Antibody variants against a cyanobacterial anti-sigma factor antagonist

The surface we are looking at centres on a strand near the target's N-terminus, bordered by loops and by hydrophobic side chains from nearby helices. It belongs to an anti-sigma factor antagonist from Cyanobacteriota, and the binder covering it is an antibody Fv. None of these antibodies has been made or assayed, so every structure and outcome is a prediction.

Here is the target: MEVKEKLQIFRLTGLLDAFSEPTFRKVVSDHIEAGPSHVVLDLSTIDFIDSSGLGALVQVTKLSQNKQGSVQIVTNPRVTQTVKLVRLEKFLHLHNSLAEAIAAADAE

And here is the starting antibody: VH: QVQLQQSGPRLVRPSQTLSLTCAISGDSVSSTSASWSWIRQSPSRGLEWLGRTFYTYRWRNDYAVSVKSRITVNPDTSRNQFTLQLNSVTPEDTALYYCARAPGYGVVDLQNPFEYWGQGTLVTVSS VL: QSALTQPASVSGSPGQSITISCTGTSSDIGYYNSVNWYQQHPDKAPKVLLYEVDKRPSGVSSRFSGSKSGNTASLTISGLQAEDQADYHCSSYAVEELNVFGGGTKLTVL

Backbone model:
């Protein structure tokens, strides 16, 4: 088999908040530990994100980086606004499309 | 315990709209722990996922690229059911149509397997 | 036609092991561990056999196992039995399509 598996993609929908972030964090962290360390998180269909959800994004990004990987995030206006409000836009790599996020992950 | 019961016409003329209904028992169409799909099966194309509706913070839809311009999947919370509408049908739309339920992981959408299926409705598109 | 390629048919004798492959592109199967397998007997709806590549739902025999390497997932049936004669379908979450299926494999038990 010559095909090289380099990244994994996760789609999130609904609310990423104090209630849902533990499930998100565990699922994504377990997959990073067991598989490719480059990750695309598609948040384009997320309706709401709070500080707990942002904390979870930071945590999985740090885990990926510790394993020589990266995290690319497909955003939407709500997520972008919240990330900028807490000044995380230089740490979290936001993209406006899935294609752009995949290209960035592949360039790593 | 979840059961899906399909209904709708079995013969549709070309250019008309195919409409099917899937009634749900043992769960709610508005459950945040599930998604509701239509899948069809034909000898030439096998199983083909068509689209879904589901409720998270609001109602959402996803549709397969091949039918996106012609398909609508709608929930009906008062009757606890969901529907398929496929416009402008041709003989290529002749197939056995299934509704199906997949469980959700709350916020992480991993495309879990379709655990519950309706009985199937063979729809023939013919003059 | 199908985004995922399966052999059209396979056959085996009782007691043997057989393997059914499911192959696609990186974007259709390679990036994900969301590969599911379904068993379908004649005139019945598909039933979940495996999910997340190799996980078995309650009630599914340990004779069924799964694996994935790169862009190819595999279903293995050991100790083949007459009731295993059915159609088998793979599916995956795909980058451009949310859900893609294989073309299906007809298993004949000789």
């Amino acid at each position: 088999m010559e095909v090289k598996e380099k990244l994994q993609i996760f789609r999130l929908t609904g609310l990423l908040d104090a209630f849902s972030e533990p499930t998100f964090r565990k699922v994504v962290s377990d997959h990073i530990e067991a598989g490719p360390s480059h990750v695309v998180l598609d948040l384009s269909t997320i309706d709401f994100i709070d500080s707990s959800g942002l904390g979870a994004l930071v945590q999985v990004t740090k885990l990926s980086q510790n394993k020589q990987g990266s995290v690319q995030i497909v955003t939407n206006p709500r997520v972008t606004q919240t990330v900028k409000l807490v000044r995380l836009e230089k740490f979290l790599h936001l993209h406006n499309s899935l294609a752009e996020a995949i290209a960035a992950a592949d360039a790593e | 315990q979840v059961q899906l019961q399909q209904s709708g016409p079995r013969l549709v003329r070309p250019s008309q709209t195919l409409s099917l209904t899937c009634a749900i028992s043992g769960d709610s169409v508005s459950s945040t722990s599930a998604s509701w799909s239509w899948i069809r099966q034909s000898p030439s194309r096998g199983l083909e996922w068509l689209g879904r509706t589901f409720y998270t913070y609001r109602w959402r839809n996803d549709y397969a690229v091949s039918v996106k311009s012609r398909i609508t999947v709608n929930p009906d919370t008062s009757r606890n059911q969901f529907t398929l509408q496929l416009n402008s049908v041709t003989p290529e739309d002749t197939a056995l149509y299934y509704c199906a339920r997949a469980p959700g992981y709350g916020v992480v959408d991993l495309q879990n397997p379709f655990e519950y299926w309706g009985q199937g409705t063979l729809v023939t598109v013919s003059s | 036609q199908s985004a995922l390629t399966q052999p059209a048919s396979v056959s085996g004798s009782p007691g043997q092991s057989i393997t059914i492959s499911c192959t696609g592109t990186s974007s259709d199967i390679g990036y994900y561990n969301s590969v599911n397998w379904y068993q379908q007997h004649p005139d019945k709806a598909p039933k979940v056999l495996l999910y997340e590549v190799d996980k078995r739902p309650s009630g599914v025999s340990s004779r069924f196992s799964g694996s994935k390497s790169g862009n190819t997932a595999s279903l293995t049936i050991s100790g083949l039995q007459a009731e295993d004669q059915a159609d088998y379908h793979c599916s995956s979450y795909a980058v451009e399509e949310l859900n893609v299926f294989g073309g299906g494999t007809k298993l004949t038990v000789l």

H: and L: mark the antibody's heavy and light chains, each numbered sequentially, and residues without a prefix are the target's. Each trial is compared with the baseline, the best design so far.

1. H:D109G is expected to weaken binding greatly. This CDR-H3 aspartate holds the strand residue R11 through a salt bridge, packing and a backbone hydrogen bond. With glycine, no reliable bound structure emerges, probably because the charge is gone and the loop is more flexible.

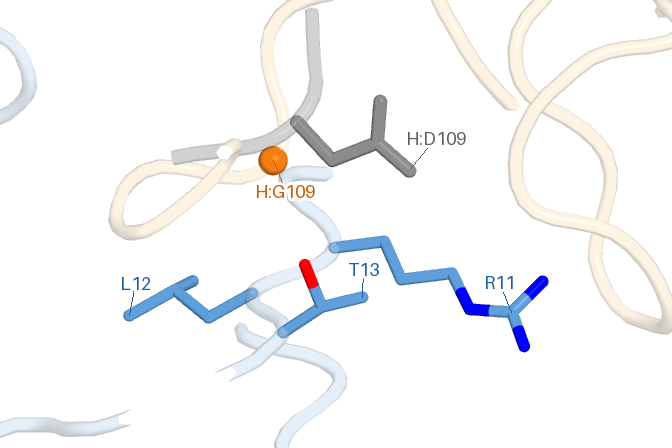
H:D109G beside R11, L12 and T13, with the old side chain gray, the new one orange and target residues blue. Only one of the repeated predictions is pictured each time, with dashes for its possible hydrogen bonds; the discussion ignores those that don't recur across predictions.

2. Incorporating H:Y105H is predicted to leave affinity about the same, so the baseline stands. Tyrosine only grazes T23, and histidine grazes T23 and V27, while H:Y57 loses its packing on D47. Neither ring seems to contribute much from this spot in CDR-H3.

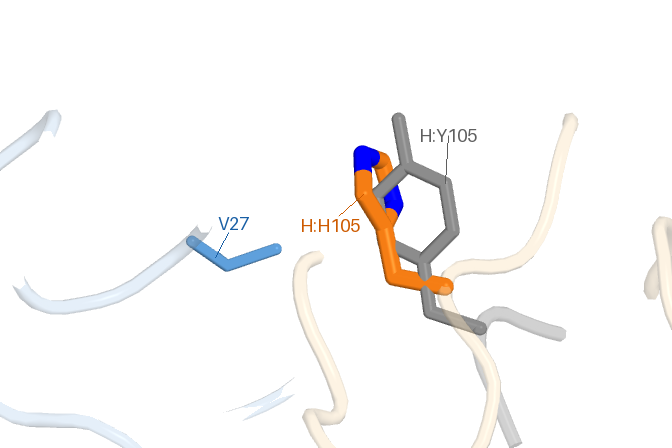
H:Y105H with target residue V27.

3. Binding is modelled for L:L98P, which helps and enters the baseline. The CDR-L3 leucine just brushes R11, and proline has no lasting contact. Elsewhere, H:T56 leaves G14 and H:R60 loses its hydrogen bond to the T45 backbone. Proline may stiffen the loop, but the contacts do not explain the gain.

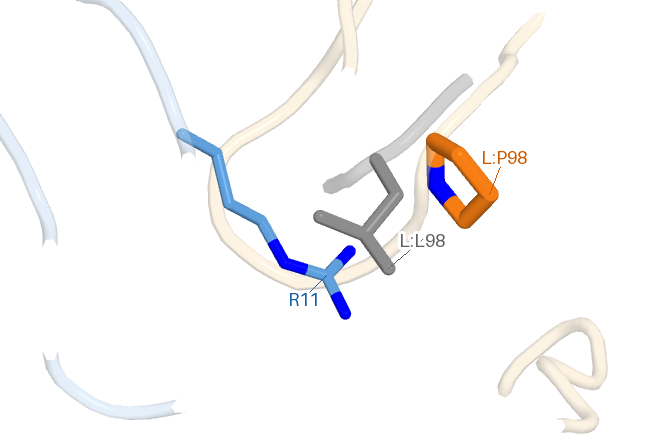
L:L98P with target residue R11.

4. H:V108D, within CDR-H3, strongly disfavors predicted binding. Valine rests against the helix residues F24 and V27, whereas the aspartate variant cannot be placed on the target with confidence. The likely cost is stripping water from a charge that finds no partner in this hydrophobic patch.

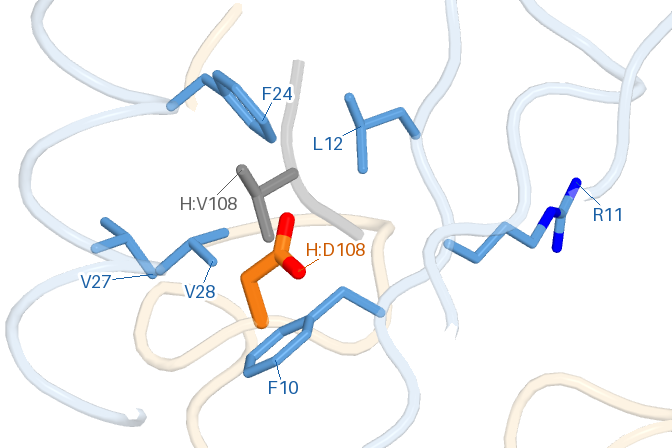
H:V108D laid onto the baseline pose, among F10, R11, L12, F24, V27 and V28.

5. With H:G104F, the computed interaction is more favorable, and we carry the mutation forward. Glycine makes no stable contact, while phenylalanine reaches from CDR-H3 to T13. H:R60 also regains its bond to T45 and packs there, and L:Y31 forms a backbone hydrogen bond with I9, although H:Y105 loses contact with V27. The benefit may come from the ring or from this wider settling.

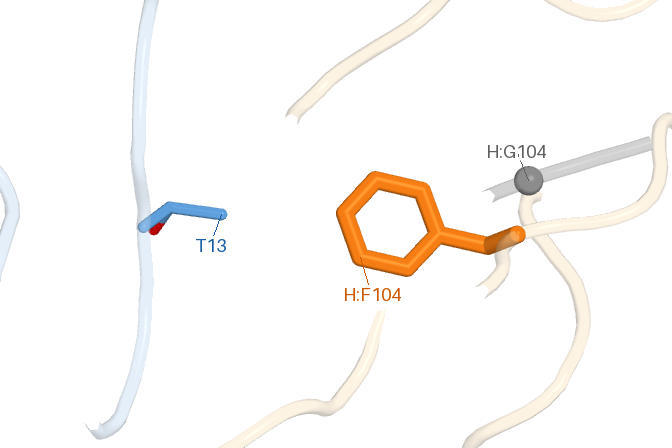
H:G104F with target residue T13.

6. We change the binder by H:R60T, and the predicted outcome is essentially no change. This CDR-H2 arginine hydrogen-bonds to T13 and T45 and forms a salt bridge with D47; threonine merely skims R11. H:R58 gains packing on D47, which may compensate. The baseline keeps arginine.

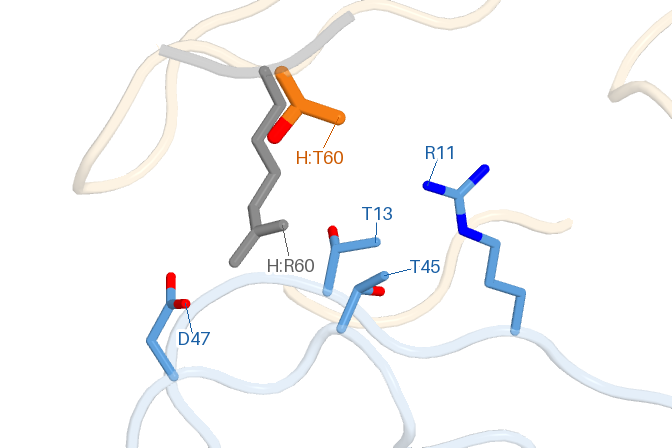
H:R60T with R11, T13, T45 and D47.

7. H:R52Y is expected to weaken binding. The CDR-H2 arginine sits near R11, another positive charge, so removing it might seem helpful. But tyrosine finds no steady partner, and the salt bridge from H:D109 to R11 disappears. That loss may outweigh new contacts elsewhere with G14 and E2.

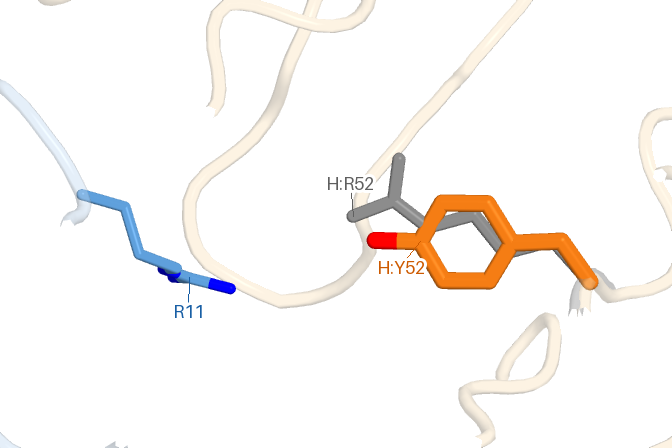
H:R52Y with target residue R11.

8. Incorporating H:T56R is predicted to boost affinity, and it joins the baseline. Threonine in CDR-H2 hardly reaches T13 and G14, whereas the longer arginine lies against T13. H:F54, H:R60 and H:V107 also gain packing on T13, though H:F104 loses it and H:R60 gives up its T13 hydrogen bond and T45 packing. A closer fit around this target loop is a plausible reason.

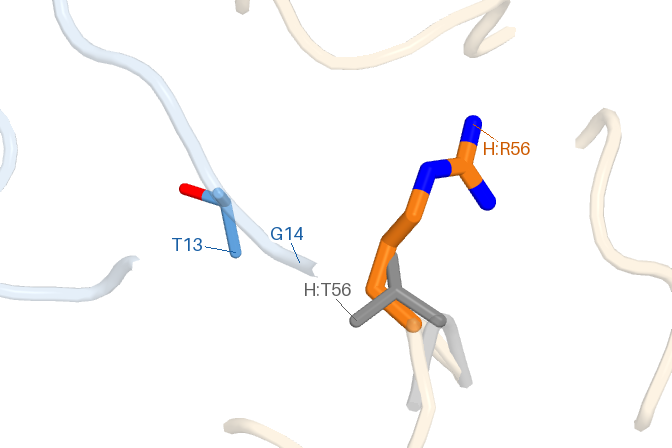
H:T56R with T13 and G14.

9. Binding is modelled for L:Y31M, which hurts it badly. The CDR-L1 tyrosine spreads across E5, L7, I9 and I102 and bonds backbone to backbone with I9. Methionine keeps only the packing on I9. The antibody shifts, and CDR-H3 loses contacts with F10 and T13 along with its R11 salt bridge, suggesting that the broad ring helps position the whole binder.

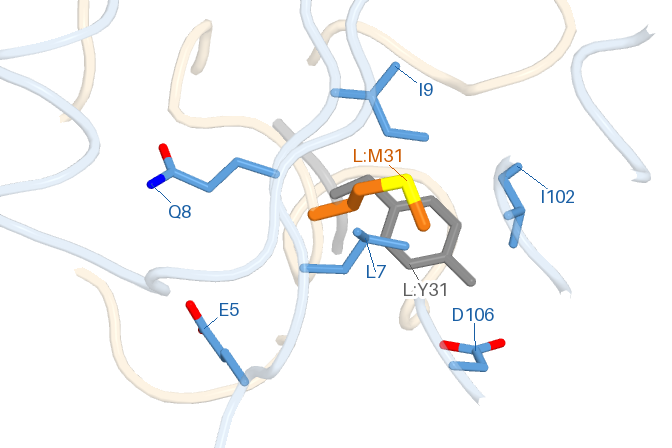
L:Y31M with E5, L7, Q8, I9, I102 and D106.

10. H:R60L, within CDR-H2, has a roughly neutral influence on predicted binding, and the baseline stays. Leucine still leans on T13 but cannot supply the hydrogen bond to T45 or the salt bridge with D47. As with threonine, those polar links appear dispensable.

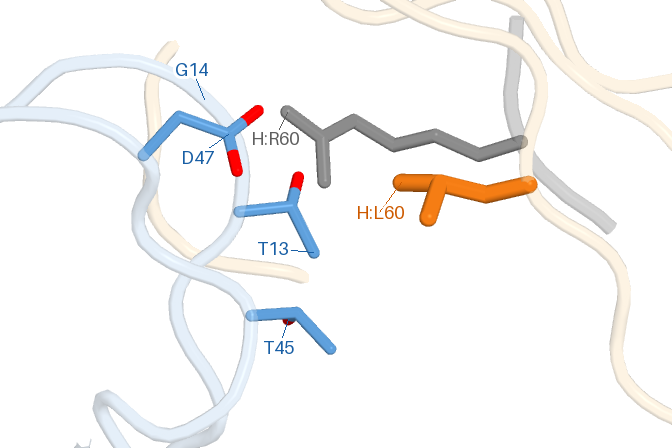
H:R60L with T13, G14, T45 and D47.

11. With L:Y32V, the computed interaction is strongly disfavored. This CDR-L1 tyrosine rests on I9, and valine, apparently too short, loses that contact. The salt bridge from H:D62 to R11 and the bond from H:R60 to T45 go too, while CDR-L3 gains packing on the target's R11 and L98.

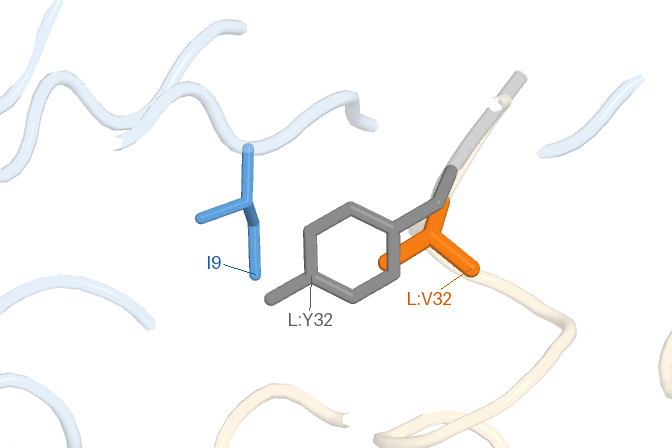
L:Y32V with target residue I9.

12. We change the same position by L:Y32M, and the predicted outcome is a decline. Methionine does reach I9, which may be why it costs less than valine, but H:D109 loses its salt bridge with R11. Reach alone seems insufficient to replace tyrosine.

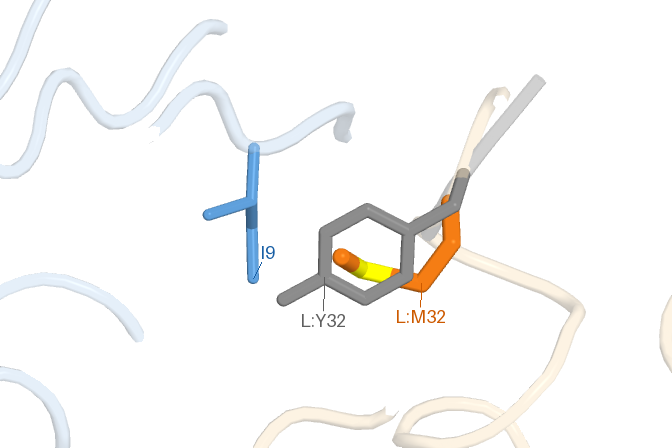
L:Y32M with target residue I9.

13. H:V107I is expected to leave binding about as it is, so the baseline keeps valine. In CDR-H3, valine nestles against L12, T13 and S20 and shares a backbone hydrogen bond with T13. Isoleucine preserves all this and adds L15, L16 and F24, yet the extra contact brings no clear benefit.

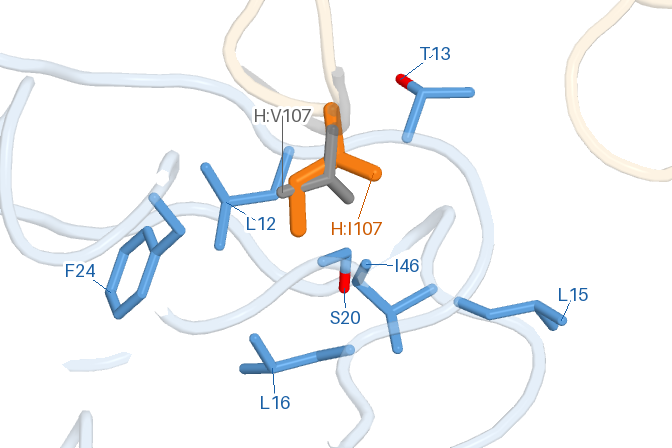
H:V107I with L12, T13, L15, L16, S20, F24 and I46.

14. Incorporating H:V107Y is predicted to reduce affinity sharply. The backbone bond survives, and tyrosine touches T13, G14 and S20, but the packing on L12 is lost. A site that accepts valine or isoleucine probably cannot seat this large ring with its polar tip.

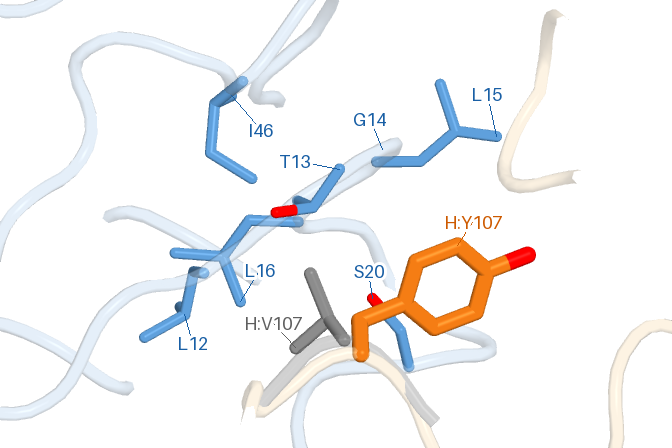
H:V107Y with L12, T13, G14, L15, L16, S20 and I46.

The best design of the series combines L:L98P, H:G104F and H:T56R. It is predicted to bind far better than the start, with a confidently modelled interface.

Here is its sequence: VH: QVQLQQSGPRLVRPSQTLSLTCAISGDSVSSTSASWSWIRQSPSRGLEWLGRTFYRYRWRNDYAVSVKSRITVNPDTSRNQFTLQLNSVTPEDTALYYCARAPFYGVVDLQNPFEYWGQGTLVTVSS VL: QSALTQPASVSGSPGQSITISCTGTSSDIGYYNSVNWYQQHPDKAPKVLLYEVDKRPSGVSSRFSGSKSGNTASLTISGLQAEDQADYHCSSYAVEEPNVFGGGTKLTVL

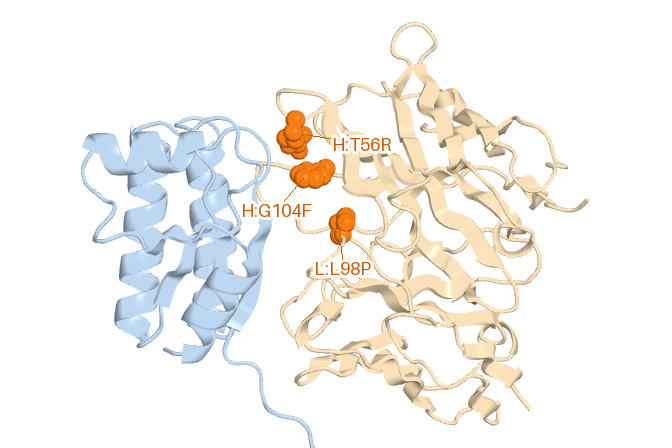
The final complex, with the target pale blue, the binder pale orange and side chains that differ from the start as orange spheres.

So what does this target want? The predictions favor a binder that follows the stretch from I9 to T13 with backbone hydrogen bonds, made here by L:Y31, H:D109 and H:V107. They favor aspartate at H:109 facing R11, valine or isoleucine at H:107, a hydrophobic side chain at H:108 against F24 and V27, and tyrosines at L:31 and L:32 over I9. Near T13 they prefer phenylalanine at H:104 and arginine at H:56, with proline at L:98 and arginine at H:52 apparently helping indirectly. H:60 and H:105 tolerate the replacements tried.

What the predictions warn against is charge in the hydrophobic patch, a bulky ring at H:107, replacing either CDR-L1 tyrosine with a smaller, nonaromatic residue, and mutations that disturb the salt bridges to R11.